Engineer: The target is an OmpR/PhoB-type domain-containing protein: MVKYADVPSALLCYKGLRIDIMCRQVFWQEKSIELTPMEFDVFQLLARHPRRVFSQREIYEFVAPDSFESSWTGITSIVYKLRHKLNADFIQTVYGKGYRFVPP

The starting minibinder is: MSSREAEERAREIFERFIEVYRRGSLEEANEWLSRALARLARRISPAEFVSELIRRIAEILRRVLREAGLSKEVIDRGVQTVKRTLYLFLPQ

In silico complex, binder last:
Amino acid sequence: MVKYADVPSALLCYKGLRIDIMCRQVFWQEKSIELTPMEFDVFQLLARHPRRVFSQREIYEFVAPDSFESSWTGITSIVYKLRHKLNADFIQTVYGKGYRFVPP
Amino acid sequence: MSSREAEERAREIFERFIEVYRRGSLEEANEWLSRALARLARRISPAEFVSELIRRIAEILRRVLREAGLSKEVIDRGVQTVKRTLYLFLPQ
Repeated sequence: MVKYADVPSALLCYKGLRIDIMCRQVFWQEKSIELTPMEFDVFQLLARHPRRVFSQREIYEFVAPDSFESSWTGITSIVYKLRHKLNADFIQTVYGKGYRFVPP
Repeated sequence: MSSREAEERAREIFERFIEVYRRGSLEEANEWLSRALARLARRISPAEFVSELIRRIAEILRRVLREAGLSKEVIDRGVQTVKRTLYLFLPQ
């Protein structure tokens, strides 16, 4: 069982994009996209709240355990890898504020 | 529900989490915790359900569990459950 029990929606569907939160799988244009646990968690957080801009701190708080306290500079690297692996720009950088999901 | 009331309810939930953990496993206790927090989250006023509240609730868990003598590992897992659950229930 995924530790996100009782989430409001376990499957996010957009045109050509499916995000299965329970199975932790992403499908883009009928291909399974292999993401690391952190990459998946960043992507699911953004995709669940498509109107919301999340700061790097907020993304970090969601994806990292508290024992990893020192830095959230790795969020930029995770976003870069997401953009590369999906070969599509589902994540918008909002200058001075953070990141937001852009549905296809 | 106000943020202050949410913090009070969260403290009660964390006291019960300790009981659930001691009678079962860490995994069972965190599954129970996630469900309890989801029920709480749905009652919080949208205007008060902000990231700062999530941070304060996580700090309450840390304090309660530390005072009960639970290990750093158990506390860190509980904090993770708090944050991962509550961020998913943030208002749109």

Analyst: All structures and binding outcomes here are computed predictions rather than measurements.

Engineer: With the starting binder as the reference, what does R84M+L88V do?

Analyst: Predicted binding is greatly reduced. In binder helix 4, Arg84 forms a salt bridge with target Asp41 and a hydrogen bond with target Tyr4, while Leu88 nestles against target Tyr4, Val7, Arg48 and Phe62. Methionine lacks the charge and valine has less reach, so either could be responsible. The mutant cannot be placed reliably.

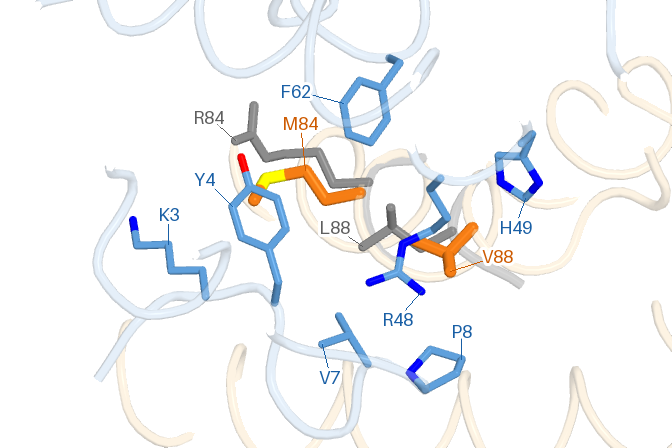
R84M+L88V overlaid on the reference pose, with old side chains gray, new ones orange and target residues, including Tyr4, Arg48 and Phe62, blue. Here and below, any dashes link polar atoms that lie close in one sampled model; the text goes by what most predictions agree on, which may be fewer bonds.

Engineer: What about D76G?

Analyst: It is predicted to be neutral, and the reference stays. Binder Asp76, in helix 4, only grazes target Asp66 and Ser67. Glycine makes no lasting contact, but there seems little to lose.

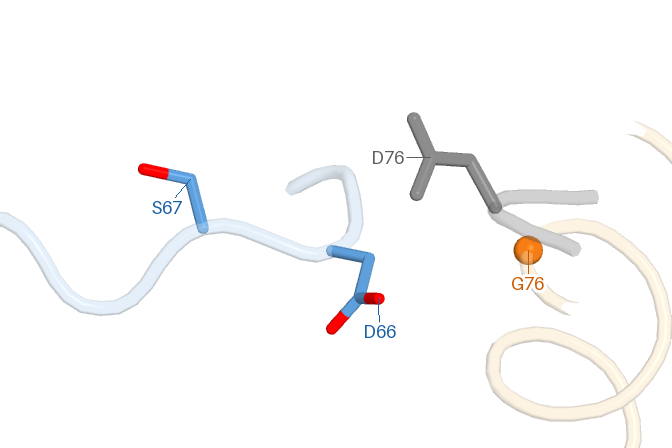
D76G beside target Asp66 and Ser67.

Engineer: And E27A+L90F?

Analyst: The modelled interaction gets much weaker, with no dependable pose. Binder Glu27, in helix 2, merely brushes target Lys3, whereas the binder's loop residue Leu90 rests on target Arg52 and Phe54. A bulkier ring may fit poorly there, though neither edit is tested alone.

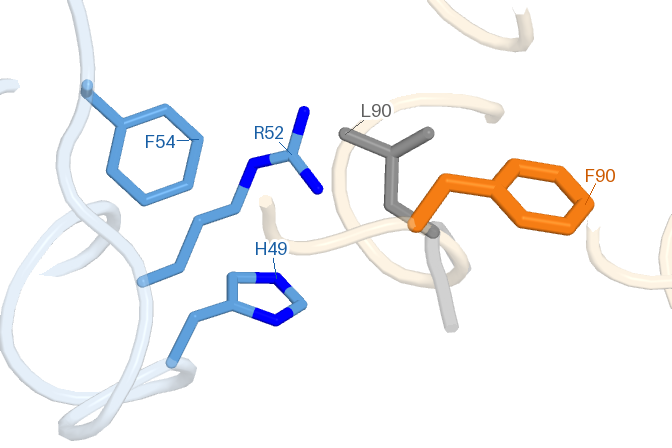
L90F overlaid on the reference pose near target His49, Arg52 and Phe54.

Engineer: How does S51D+K72H fare?

Analyst: It is expected to hurt badly. Binder Ser51, in helix 3, hydrogen-bonds to target Glu58, while Lys72, in helix 4, hardly reaches target Ser67. Aspartate could repel that glutamate, but the mutant's placement is uncertain and the two effects cannot be separated.

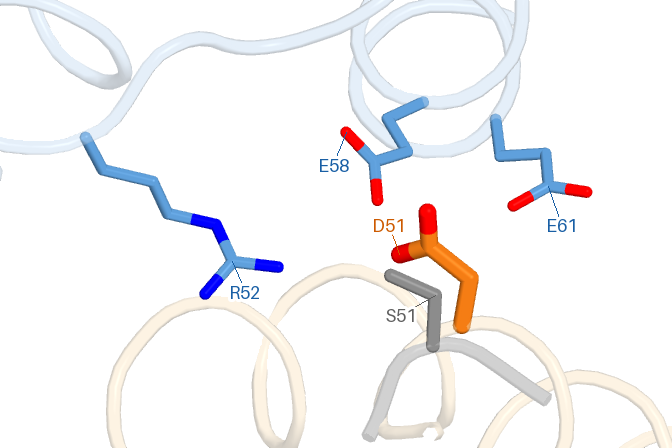
S51D overlaid on the reference pose near target Arg52, Glu58 and Glu61.

Engineer: What about S51A alone?

Analyst: That is predicted to be deleterious. Alanine stays small but lacks the hydroxyl that bonds to target Glu58. No trustworthy pose emerges, yet the result suggests this hydrogen bond matters.

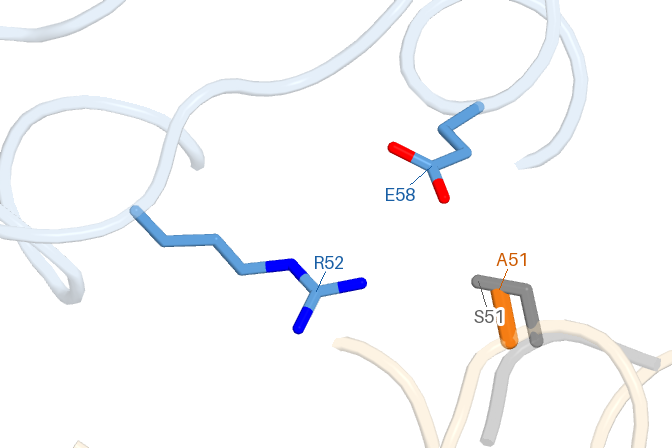
S51A beside target Arg52 and Glu58.

Engineer: What happens with D76A+L88E?

Analyst: Predicted binding falls sharply, and the new contacts are unresolved. Since glycine is tolerated at binder position 76, suspicion falls on Glu88, which would bring a charge to where leucine meets the nonpolar target residues Val7 and Phe62.

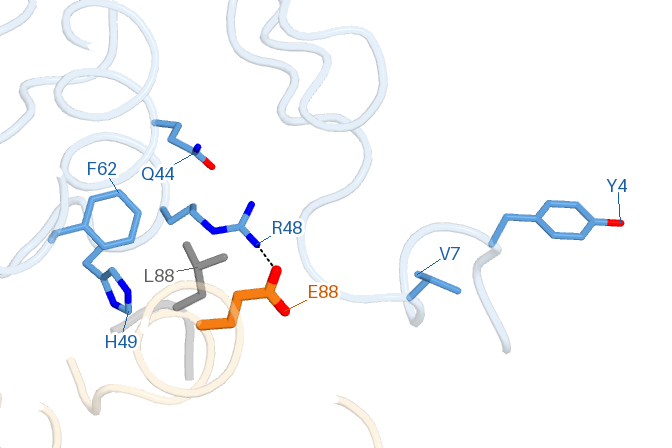
L88E among target Tyr4, Val7, Arg48 and Phe62.

Engineer: And D76T+Y87F?

Analyst: The modelled interaction gets weaker. Binder Tyr87, in helix 4, lies against target Glu58, Glu61 and Phe62 and hydrogen-bonds to Glu61. Phenylalanine keeps the ring without the hydroxyl, a plausible cost, although the pose is unsettled and threonine may contribute.

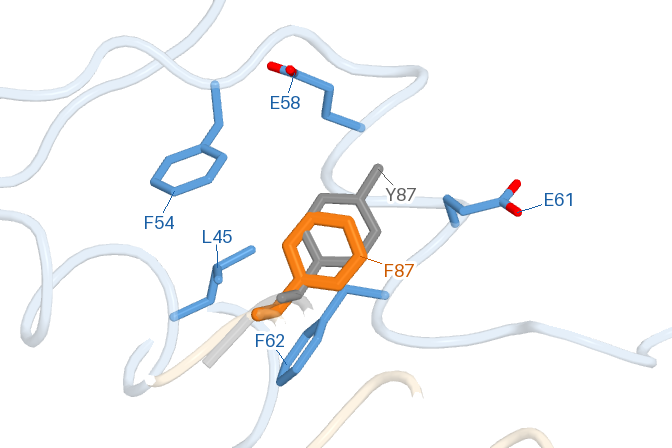
Y87F near target Glu58, Glu61 and Phe62.

Engineer: What does F89N do?

Analyst: Predicted binding is improved, and this mutant becomes the reference. Binder Phe89, at the end of helix 4, leans on target Pro8, which asparagine only skims. Binder Gln92 also loses its hydrogen bond to the backbone of target Arg48, so the contacts do not explain the gain.

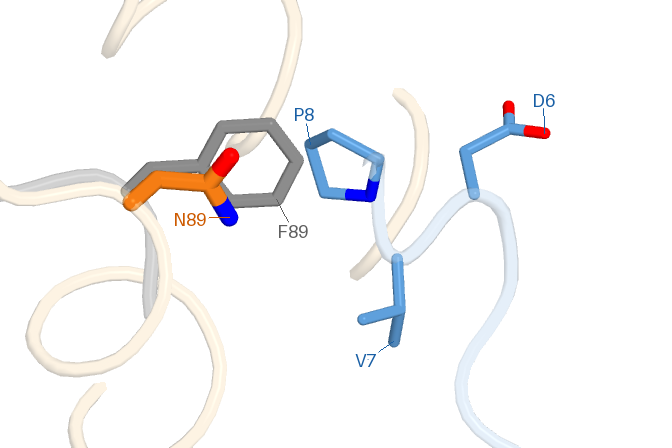
F89N beside target Asp6, Val7 and Pro8.

Engineer: How about R62L?

Analyst: It is predicted to be strongly deleterious. Binder Arg62, in helix 3, forms a salt bridge with Asp66 in a target loop. The mutant has no reliable placement, but leucine cannot pair with an acid, so the missing charge is the likely cause.

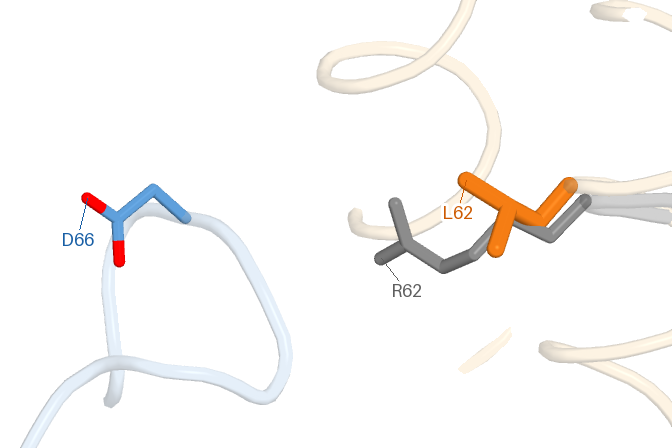
R62L beside target Asp66.

Engineer: And L88Y?

Analyst: The modelled interaction weakens greatly, leaving no credible pose. In this reference, binder Leu88 sits against target Arg48 and Phe62. Tyrosine is larger and more polar. Together with the valine and glutamate mutants, this suggests a site suited to both leucine's shape and its nonpolar character.

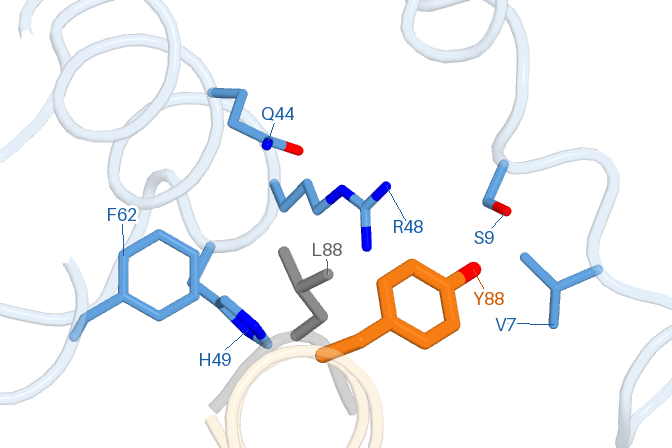
L88Y near target Arg48, His49 and Phe62.

Engineer: What comes of E31Q?

Analyst: Predicted binding is essentially unchanged, so the edit is not kept. Binder Glu31, in helix 2, lightly touches target Lys3 and Ala5, and glutamine still brushes Lys3. Charge seems unimportant at this edge.

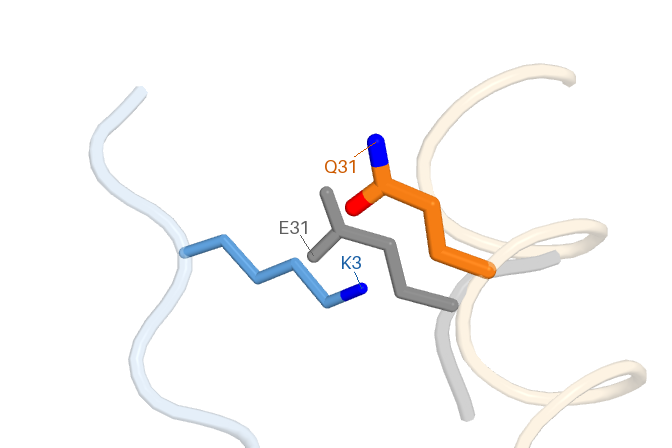
E31Q beside target Lys3.

Engineer: What about V50D?

Analyst: It is predicted to be beneficial, and joins Asn89 in the reference. At this binder loop position, valine and aspartate alike only just reach target Arg52. An acid may gain from attraction to that arginine, though no salt bridge appears.

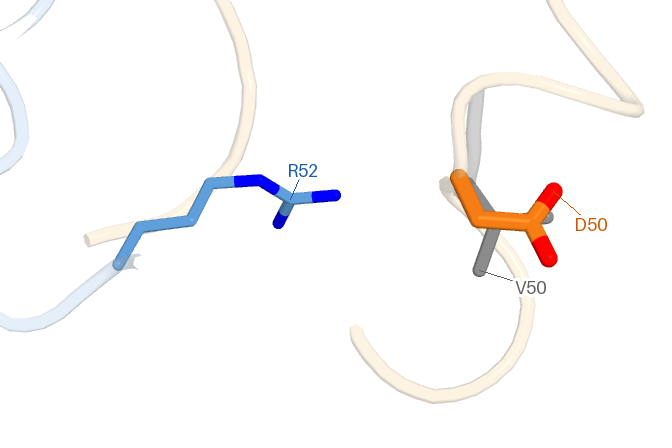
V50D beside target Arg52.

Engineer: How does L65G+Y87L fare?

Analyst: Predicted binding is much reduced, and the pose is uncertain. Leucine at binder position 87 removes both the ring lying against target Glu58, Glu61 and Phe62 and the hydroxyl that can bond to Glu61. Binder Leu65 has no persistent target contact, but glycine could destabilize helix 3, so either edit may matter.

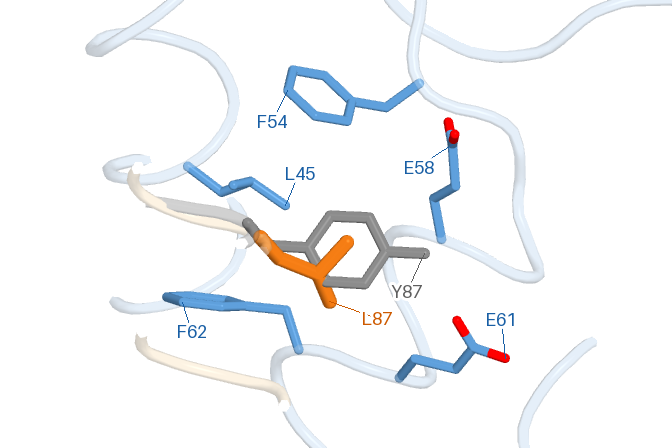
Y87L near target Glu58, Glu61 and Phe62.

Engineer: And V79A+N89E?

Analyst: The modelled interaction gets stronger, and both edits enter the reference. In binder helix 4, Val79 scarcely meets target Asp66, whereas alanine settles against it, perhaps because a smaller side chain allows a closer approach. Binder Glu89, like the asparagine before it, only grazes target His49. Neither edit can take sole credit.

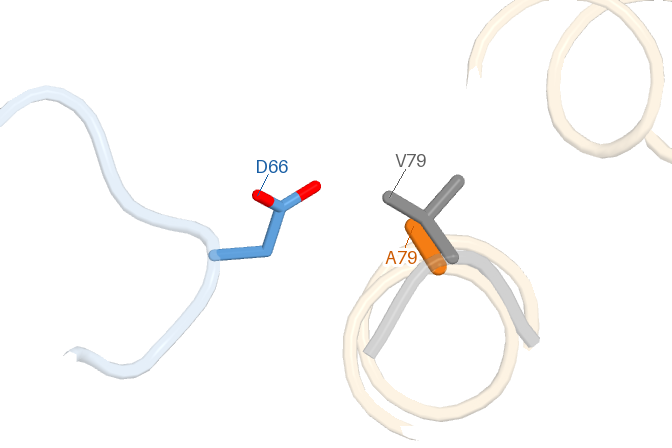
V79A beside target Asp66.

Engineer: What does E89D do?

Analyst: It is expected to hurt, so the binder keeps Glu89. Aspartate carries the same charge on a shorter side chain and makes similarly faint contact with target His49. Binder Tyr87 even gains a backbone hydrogen bond to that histidine, so the contacts leave the decline unexplained.

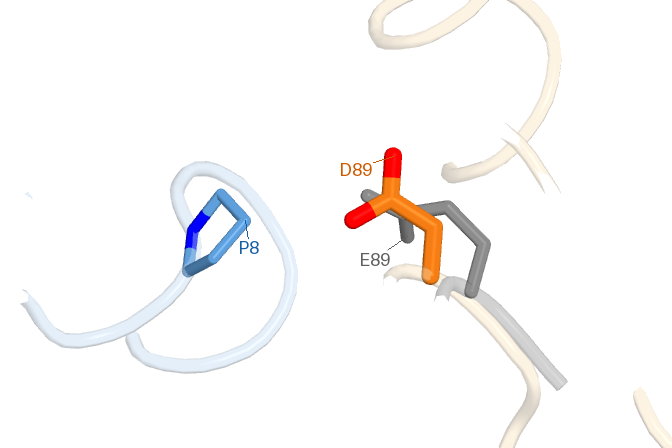
E89D beside target Pro8.

Engineer: And D76F?

Analyst: Predicted binding is reduced. Binder Asp76 now lies near the like-charged target Asp66, while phenylalanine just brushes target Ser67. Removing that repulsion might seem useful, but glycine is neutral in the starting binder, so the cost may come from a bulky nonpolar ring with little to rest against.

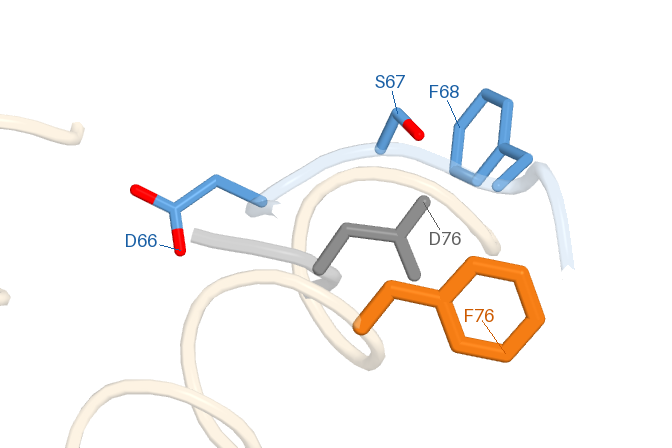
D76F near target Asp66, Ser67 and Phe68.

Engineer: Which design ranks highest overall?

Analyst: The one carrying V50D+V79A+F89E relative to the start, with greatly improved predicted binding and a confidently modelled interface: MSSREAEERAREIFERFIEVYRRGSLEEANEWLSRALARLARRISPAEFDSELIRRIAEILRRVLREAGLSKEVIDRGAQTVKRTLYLELPQ

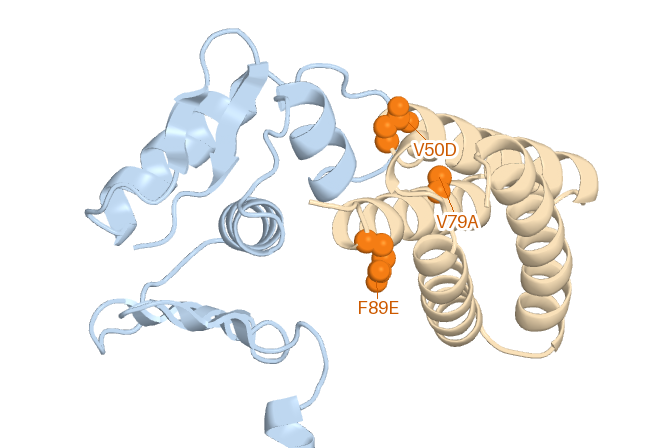
The whole final complex, with the target pale blue, the binder pale orange and side chains that differ from the start as orange spheres.

Engineer: What does this target want from a binder?

Analyst: The predictions favor positive charges and hydrogen-bond donors on binder helices 3 and 4, facing the target's acids. Binder Arg62 and Lys83 pair with target Asp66, binder Arg55 with target Glu61, and binder Arg84 with target Asp41. Hydroxyls on binder Ser51 and Tyr87 suit target Glu58 and Glu61, respectively. Leucines at binder positions 88 and 90 supply the packing, the first against target Arg48 and Phe62, the second against target Arg52 and Phe54. Single edits support binder Ser51, Arg62 and Leu88; the others rest on paired edits or contacts alone.

At the binder's margins, the predictions favor aspartate at 50, and alanine at 79 together with glutamate at 89. They disfavor removing the charge at 62 or the hydroxyl at 51, replacing leucine at 88, shortening Glu89 to aspartate, and putting a bulky ring at 76.